# Designing a minibinder against a DUF1643 protein

A tyrosine stands out from a helix of our target, a DUF1643 domain-containing protein from Bacillaceae, beside a strand that can pair with a binder's backbone. Every structure and outcome here is computed, and none has been confirmed by experiment.

The target: MKIIKSIIKTEVIYDEKMKNKYVVRKEWDKSKRKAIVLMKNAGLADGIVQDQSTMYVMNNLSKLGYGSVIIMNLLPSLEGKNTNESATENLKCVQEEVTKVKTVAYDNGYFPR

The starting 66-residue binder: MYIEKFAETLMQLAPKGGFVLIIDIDDGEPVYRKRISKDATKEEVVEALKELLKSSGSVEPEEFEQ

Substitutions are always in the binder, and the residues they touch belong to the target. Each variant is built on and compared with the best design so far.

## The first helix and the two strands

Take Y to P at position 2 and T to V at position 9. Y2 lies against L74, A87 and L91 and hydrogen-bonds to L74 and N90; T9 touches V94, Q95 and V98, bonding to Q95. Does the binder hold on any differently? Not really; the prediction is about the same, so we keep the start. V9 retains the packing while P2 only grazes A87, suggesting those hydrogen bonds are dispensable.

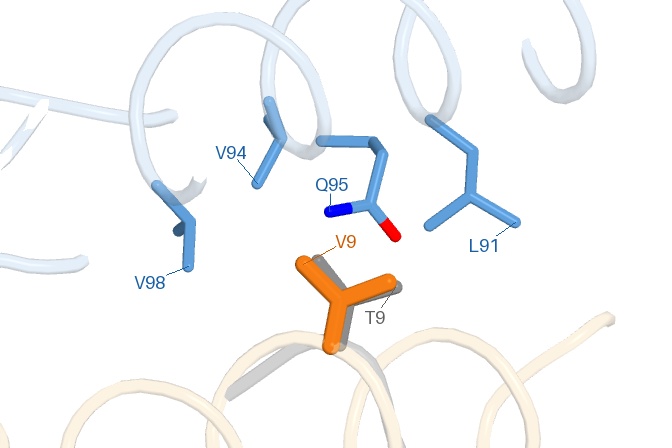
T to V at position 9 near target L91, V94, Q95 and V98, with the old side chain gray, the new orange and the target blue. Each close-up shows one of several predicted models, with close polar atoms joined by dashes; the text goes by what most predictions agree on, which may be fewer bonds.

Consider D to H at position 24, which touches K40, and P to V at position 30, which touches Y56. Better binder, worse or equivalent? Better, by prediction, and we carry both forward. Each keeps its partner, so the contacts do not explain the gain, though valine generally suits a strand better than proline.

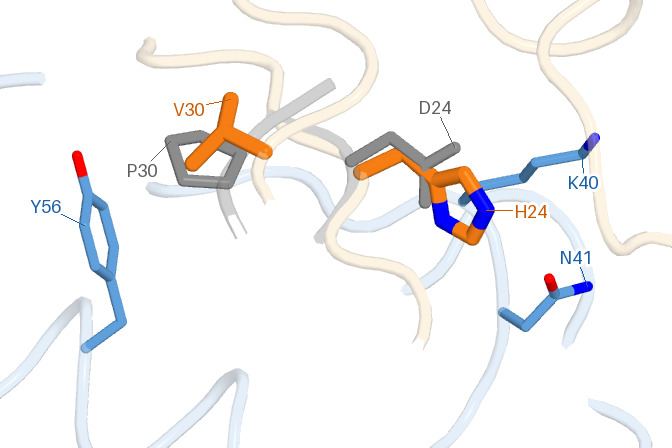
D to H at position 24 and P to V at position 30, with target K40, N41 and Y56.

Next come K to E at position 16, L to Y at position 21 and R to I at position 35. K16 bonds to the backbone of V98, T99, V101 and V104; L21 pairs with I36 and L38 and touches V37 and F111; R35 brushes D107. Do they raise binding? They don't; predicted binding falls. E16 and I35 have no lasting contacts, and Y21 keeps only its backbone bonds. Backbone carbonyls at a helix end probably welcome lysine more than glutamate.

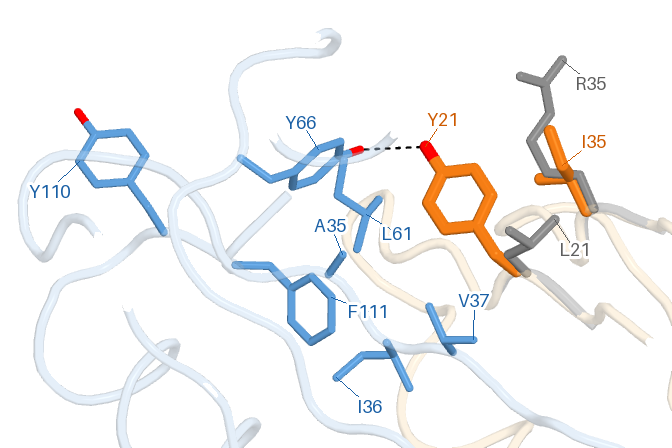
L to Y at position 21 and R to I at position 35, with target I36, V37, Y110 and F111.

With K to P at position 16, that same anchor, and E to P at position 60, which has no stable partner, does the hold change? Yes, it is predicted to weaken. Neither proline engages the target. Proline lacks both lysine's amine and a backbone NH, which plausibly matters at 16.

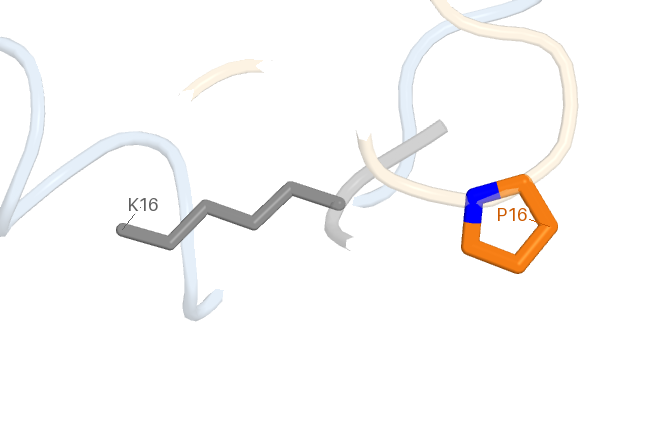
K to P at position 16, with the old binder laid onto the new pose and no target residue near enough to draw.

Now try V to I at position 30, K to Q at position 38 and E to M at position 63. V30 rests on Y56, while K38 and E63 skim Y106 and N84. Better, worse or equivalent? Worse, in the model. I30 keeps Y56, Q38 makes no contact and M63 gains N82, T83 and N84. Binder L21 loses V37, but the cause is unclear.

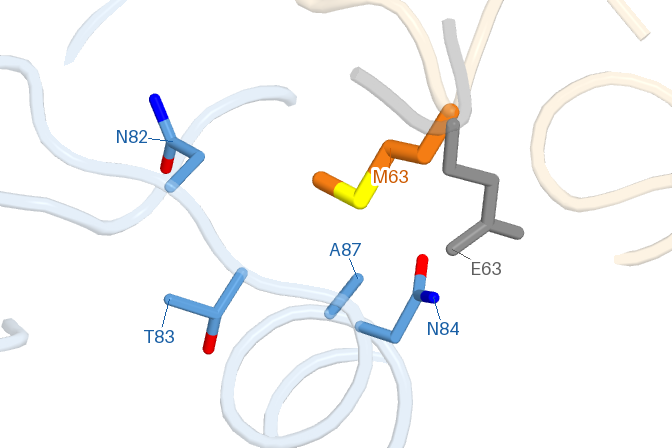
E to M at position 63, with target N82, T83, N84 and A87.

## Around the target's central strand

Take L to F at position 13, I to Q at position 23 and L to K at position 52. L13 touches I36, V98 and V101; I23 pairs with L38 and touches M39 and Y56; L52 meets L38, K40 and L74. Does binding rise? No, predicted binding drops sharply. F13 adds V104, but Q23 loses M39 and K52 leaves both leucines. Polar groups probably suit these greasy surfaces poorly.

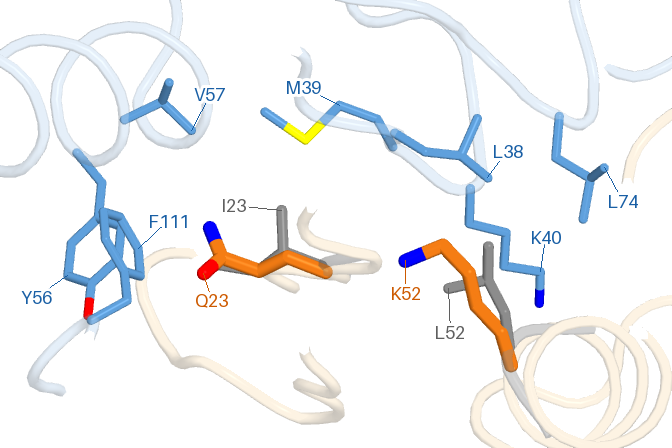
I to Q at position 23 and L to K at position 52, with target L38, M39, K40, Y56 and L74.

Suppose we swap F to M at position 6, nestled among L38, L74, L91 and V94, and G to L at position 18, which grazes V104. Is the grip different? Not really; it is computed to be similar, and neither is kept. M6 loses L38 while L18 packs against I36, V101 and V104, so a loss may offset a gain.

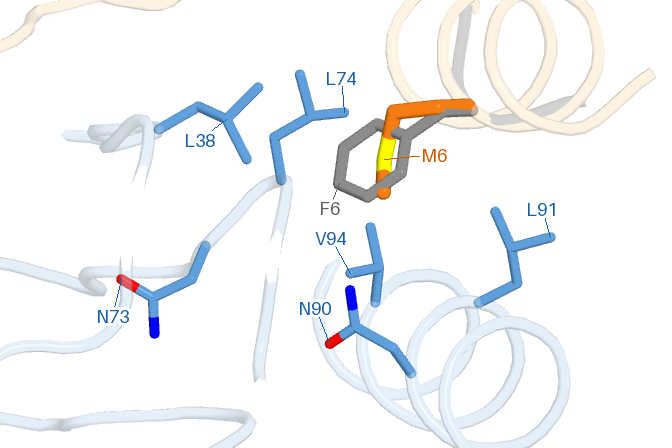
F to M at position 6, with target L38, L74, L91 and V94.

Consider F to L at position 19, which touches D107, and R to M at position 33, which bonds to Y56 and Y110. Better, worse or equivalent? Equivalent, as predicted, so we leave both behind. L19 only brushes I36 and V104, and M33 rests on F111. The arginine's bonds appear replaceable.

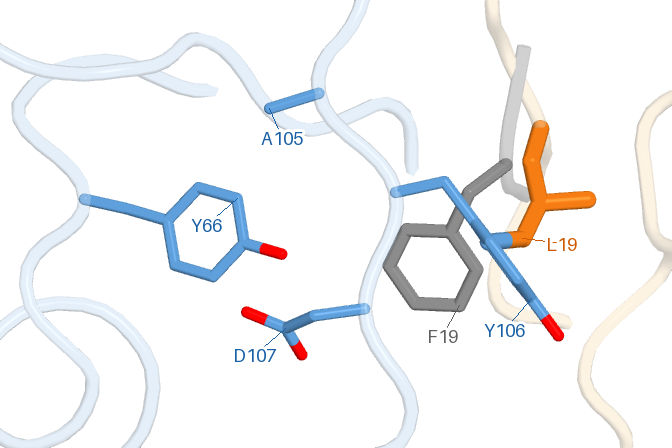
F to L at position 19, with target Y66, A105, Y106 and D107.

Here are L to K at position 21, L to F at position 52 and P to D at position 61. L21 pairs with the strand and touches V37 and F111, L52 meets L38, K40 and L74, and P61 skims L75. Do they strengthen binding? No, the model has it far weaker. K21 keeps only its backbone bond to L38, F52 trades L74 for M39, and D61 loses contact. Disturbed packing around the paired strands is a likely cause.

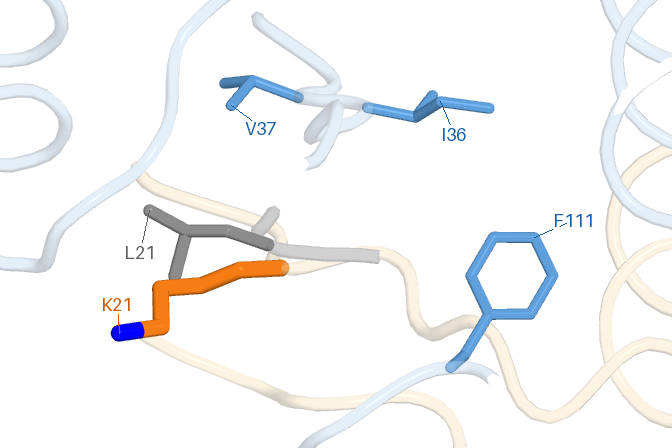
L to K at position 21, with target I36, V37 and F111.

Try L to F at position 10, L to V at position 53 and G to A at position 57. L10 grazes L38 and M72; L53 covers L74 and L75, its backbone bonding to K40; G57 brushes K40. Does the hold change? Yes, it is expected to loosen. F10 packs more closely and A57 loses contact. V53 keeps the bond but seems too short to reach the leucines.

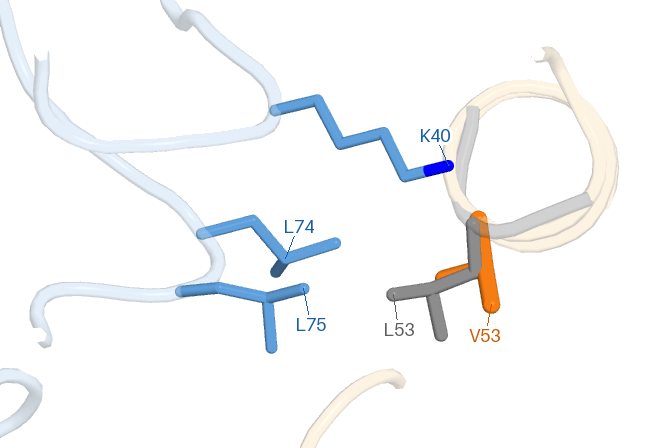
L to V at position 53, with target K40, L74 and L75.

Now take L to R at position 10, I to H at position 25 and G to Q at position 28. L10 lies near L38 and M72, I25 touches S53 and Y56, and G28's backbone bonds to Q52. Better, worse or equivalent? Far worse by prediction, with no reliable placement of the binder. We cannot read new contacts, though burying arginine could be costly.

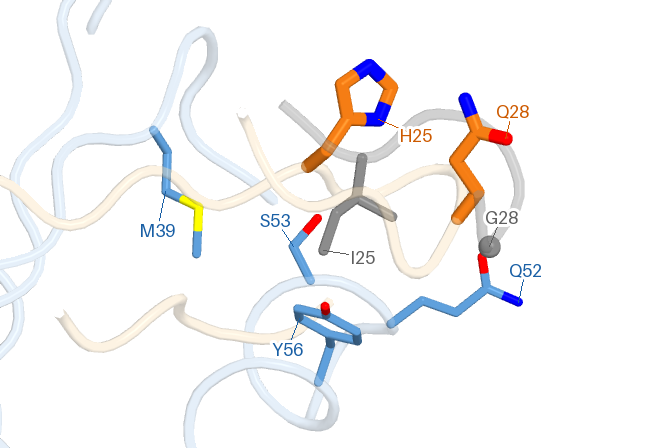
I to H at position 25 and G to Q at position 28, laid onto the earlier design's pose, with target Q52, S53 and Y56.

What about L to M at position 10, I to V at position 23 and L to A at position 52, all bordering L38? Does binding rise? It doesn't; it is predicted to fall. M10 packs against L38 and M72, but V23 touches only K40, and A52 scarcely reaches even that. Backbone bonds to I36 and L38 disappear, suggesting these side chains help seat the strand.

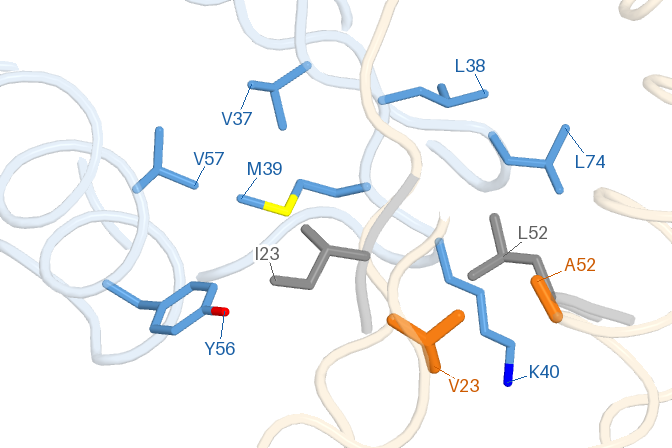
I to V at position 23 and L to A at position 52, with target L38, K40, Y56 and L74.

## The flanking helices and the strand between them

Swap K to D at position 5, which rests on L91, and I to N at position 25, which rests on S53 and Y56. Is the hold different? Yes, the predicted hold is much weaker. D5 hardly reaches L91 and N25 loses both partners. Short polar side chains probably cannot cover these surfaces.

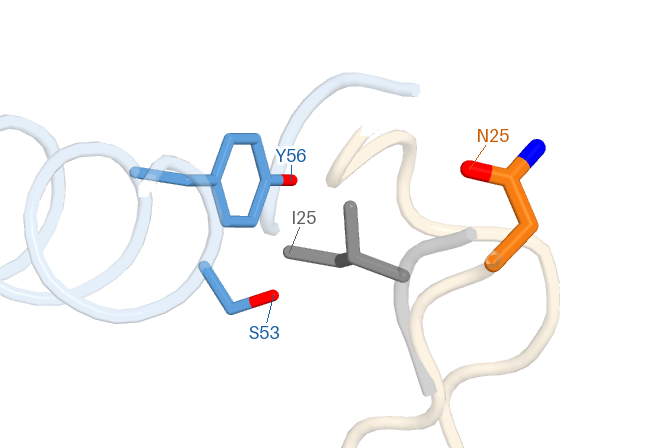
I to N at position 25, with target S53 and Y56.

Consider L to F at position 13, G to L at position 18 and R to Q at position 35. L13 touches I36, V98 and V101, while G18 and R35 skim V104 and D107. Better, worse or equivalent? Better in the model, and all three carry forward. F13 adds M72 and E97, L18 meets K34, I36 and V101, and Q35 bonds to G109's backbone. Fuller packing around I36 may help, but F13 and L18 each appeared earlier without a gain, so none earns sole credit.

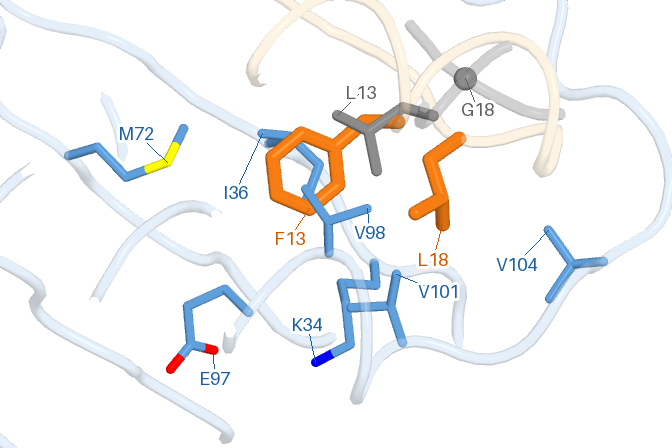
L to F at position 13 and G to L at position 18, with target K34, I36, M72, V98 and V101.

Take I to Q at position 23, which pairs with L38 and touches Y56, and E to Y at position 65, which brushes N82 through N84. Does binding improve? No, computed binding declines. Q23 keeps its backbone bond but loses Y56, and Y65 has no lasting partner. Lost nonpolar cover of the tyrosine may be responsible.

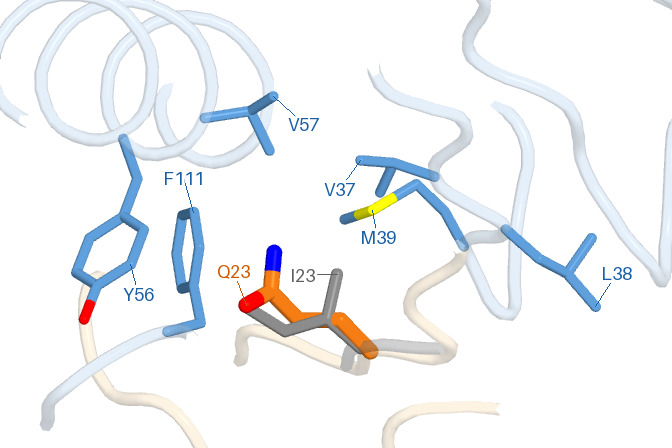
I to Q at position 23, with target L38, M39 and Y56.

Try Q to T at position 12, I to F at position 23 and S to Y at position 55. Q12 touches V98, I23 touches Y56, and S55's backbone bonds to K40. Does the grip change? Yes, it is predicted to be far weaker. F23 gains V37, M39 and a backbone bond to K40, but T12 recedes, and binder positions 53 and 55 lose their K40 bonds. Added bulk may displace that region.

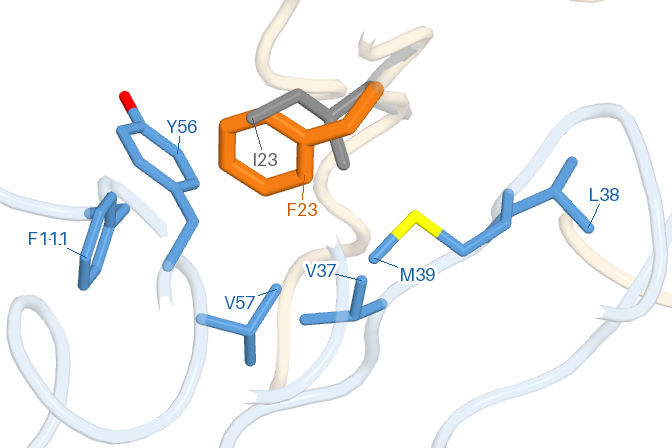
I to F at position 23, with target V37, M39 and Y56.

Consider K to H at position 16, bonded to the backbone of V98, V101 and V104, and L to W at position 49, which grazes L38 and L74. Better, worse or equivalent? Far worse, by prediction. H16 touches V101 and K102 without those bonds. W49 packs against L38, M39 and L74, apparently crowding binder F6 and L52 off L38.

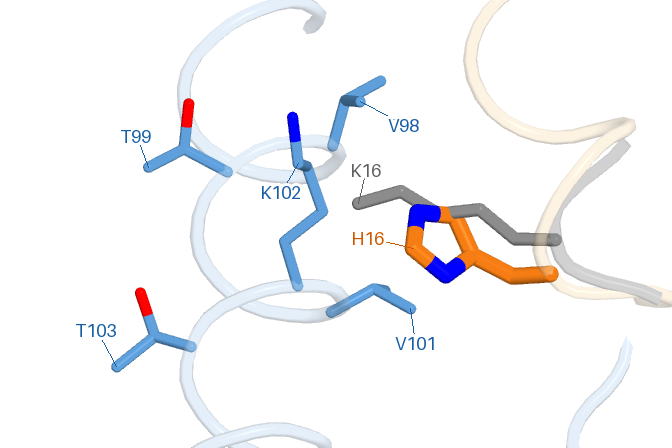
K to H at position 16, with target V98, V101, K102 and T103.

Take V to A at position 20, which touches I36, and E to Q at position 65, which skims N82 through N84. Do they raise binding? They don't; predicted binding falls steeply. A20 still touches I36 and Q65 still brushes N84, so the contacts explain little. Alanine might weaken the binder's own strand.

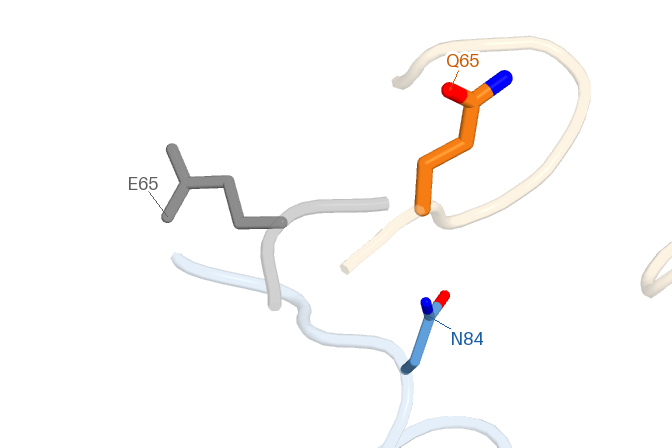
E to Q at position 65 near target N84, with the old binder laid onto the new pose.

## What this target wants

The best design carries F13, L18, H24, V30 and Q35. It is predicted to bind far better than the start, with a confidently modelled interface.

Its sequence: MYIEKFAETLMQFAPKGLFVLIIHIDDGEVVYRKQISKDATKEEVVEALKELLKSSGSVEPEEFEQ

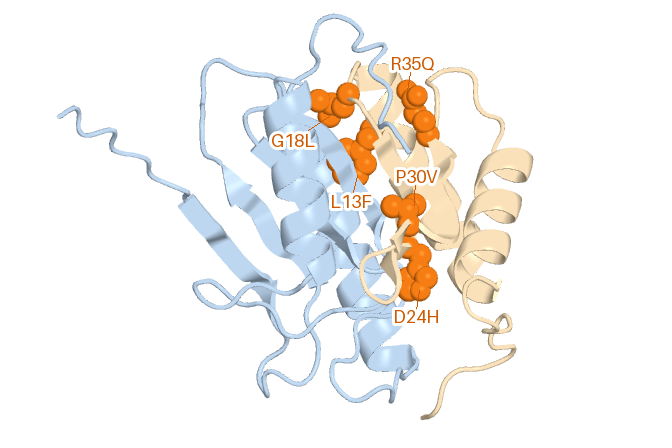
The final complex, with the target pale blue, the binder pale orange and the changed side chains as orange spheres.

The predictions favor a binder strand, positions 19 to 23, paired with target I36 and L38 and flanked by well-fitted nonpolar side chains. On the binder, that means L21 against F111, isoleucines at 23 and 25 with valine at 30 against Y56, and leucines at 52 and 53 against L74. They also favor F13 with L18 around I36 and V101, lysine at 16 to reach backbone carbonyls, and intact backbone bonds from 53 and 55 to K40. Positions 2, 6, 9, 19 and 33 appear more forgiving.

Since substitutions came in groups, these preferences are inferences. The predictions argue against polar replacements at 21, 23, 25 and 52, against trimming the packing residues, and against added bulk near target L38 and K40, where new contacts can come at the cost of existing ones.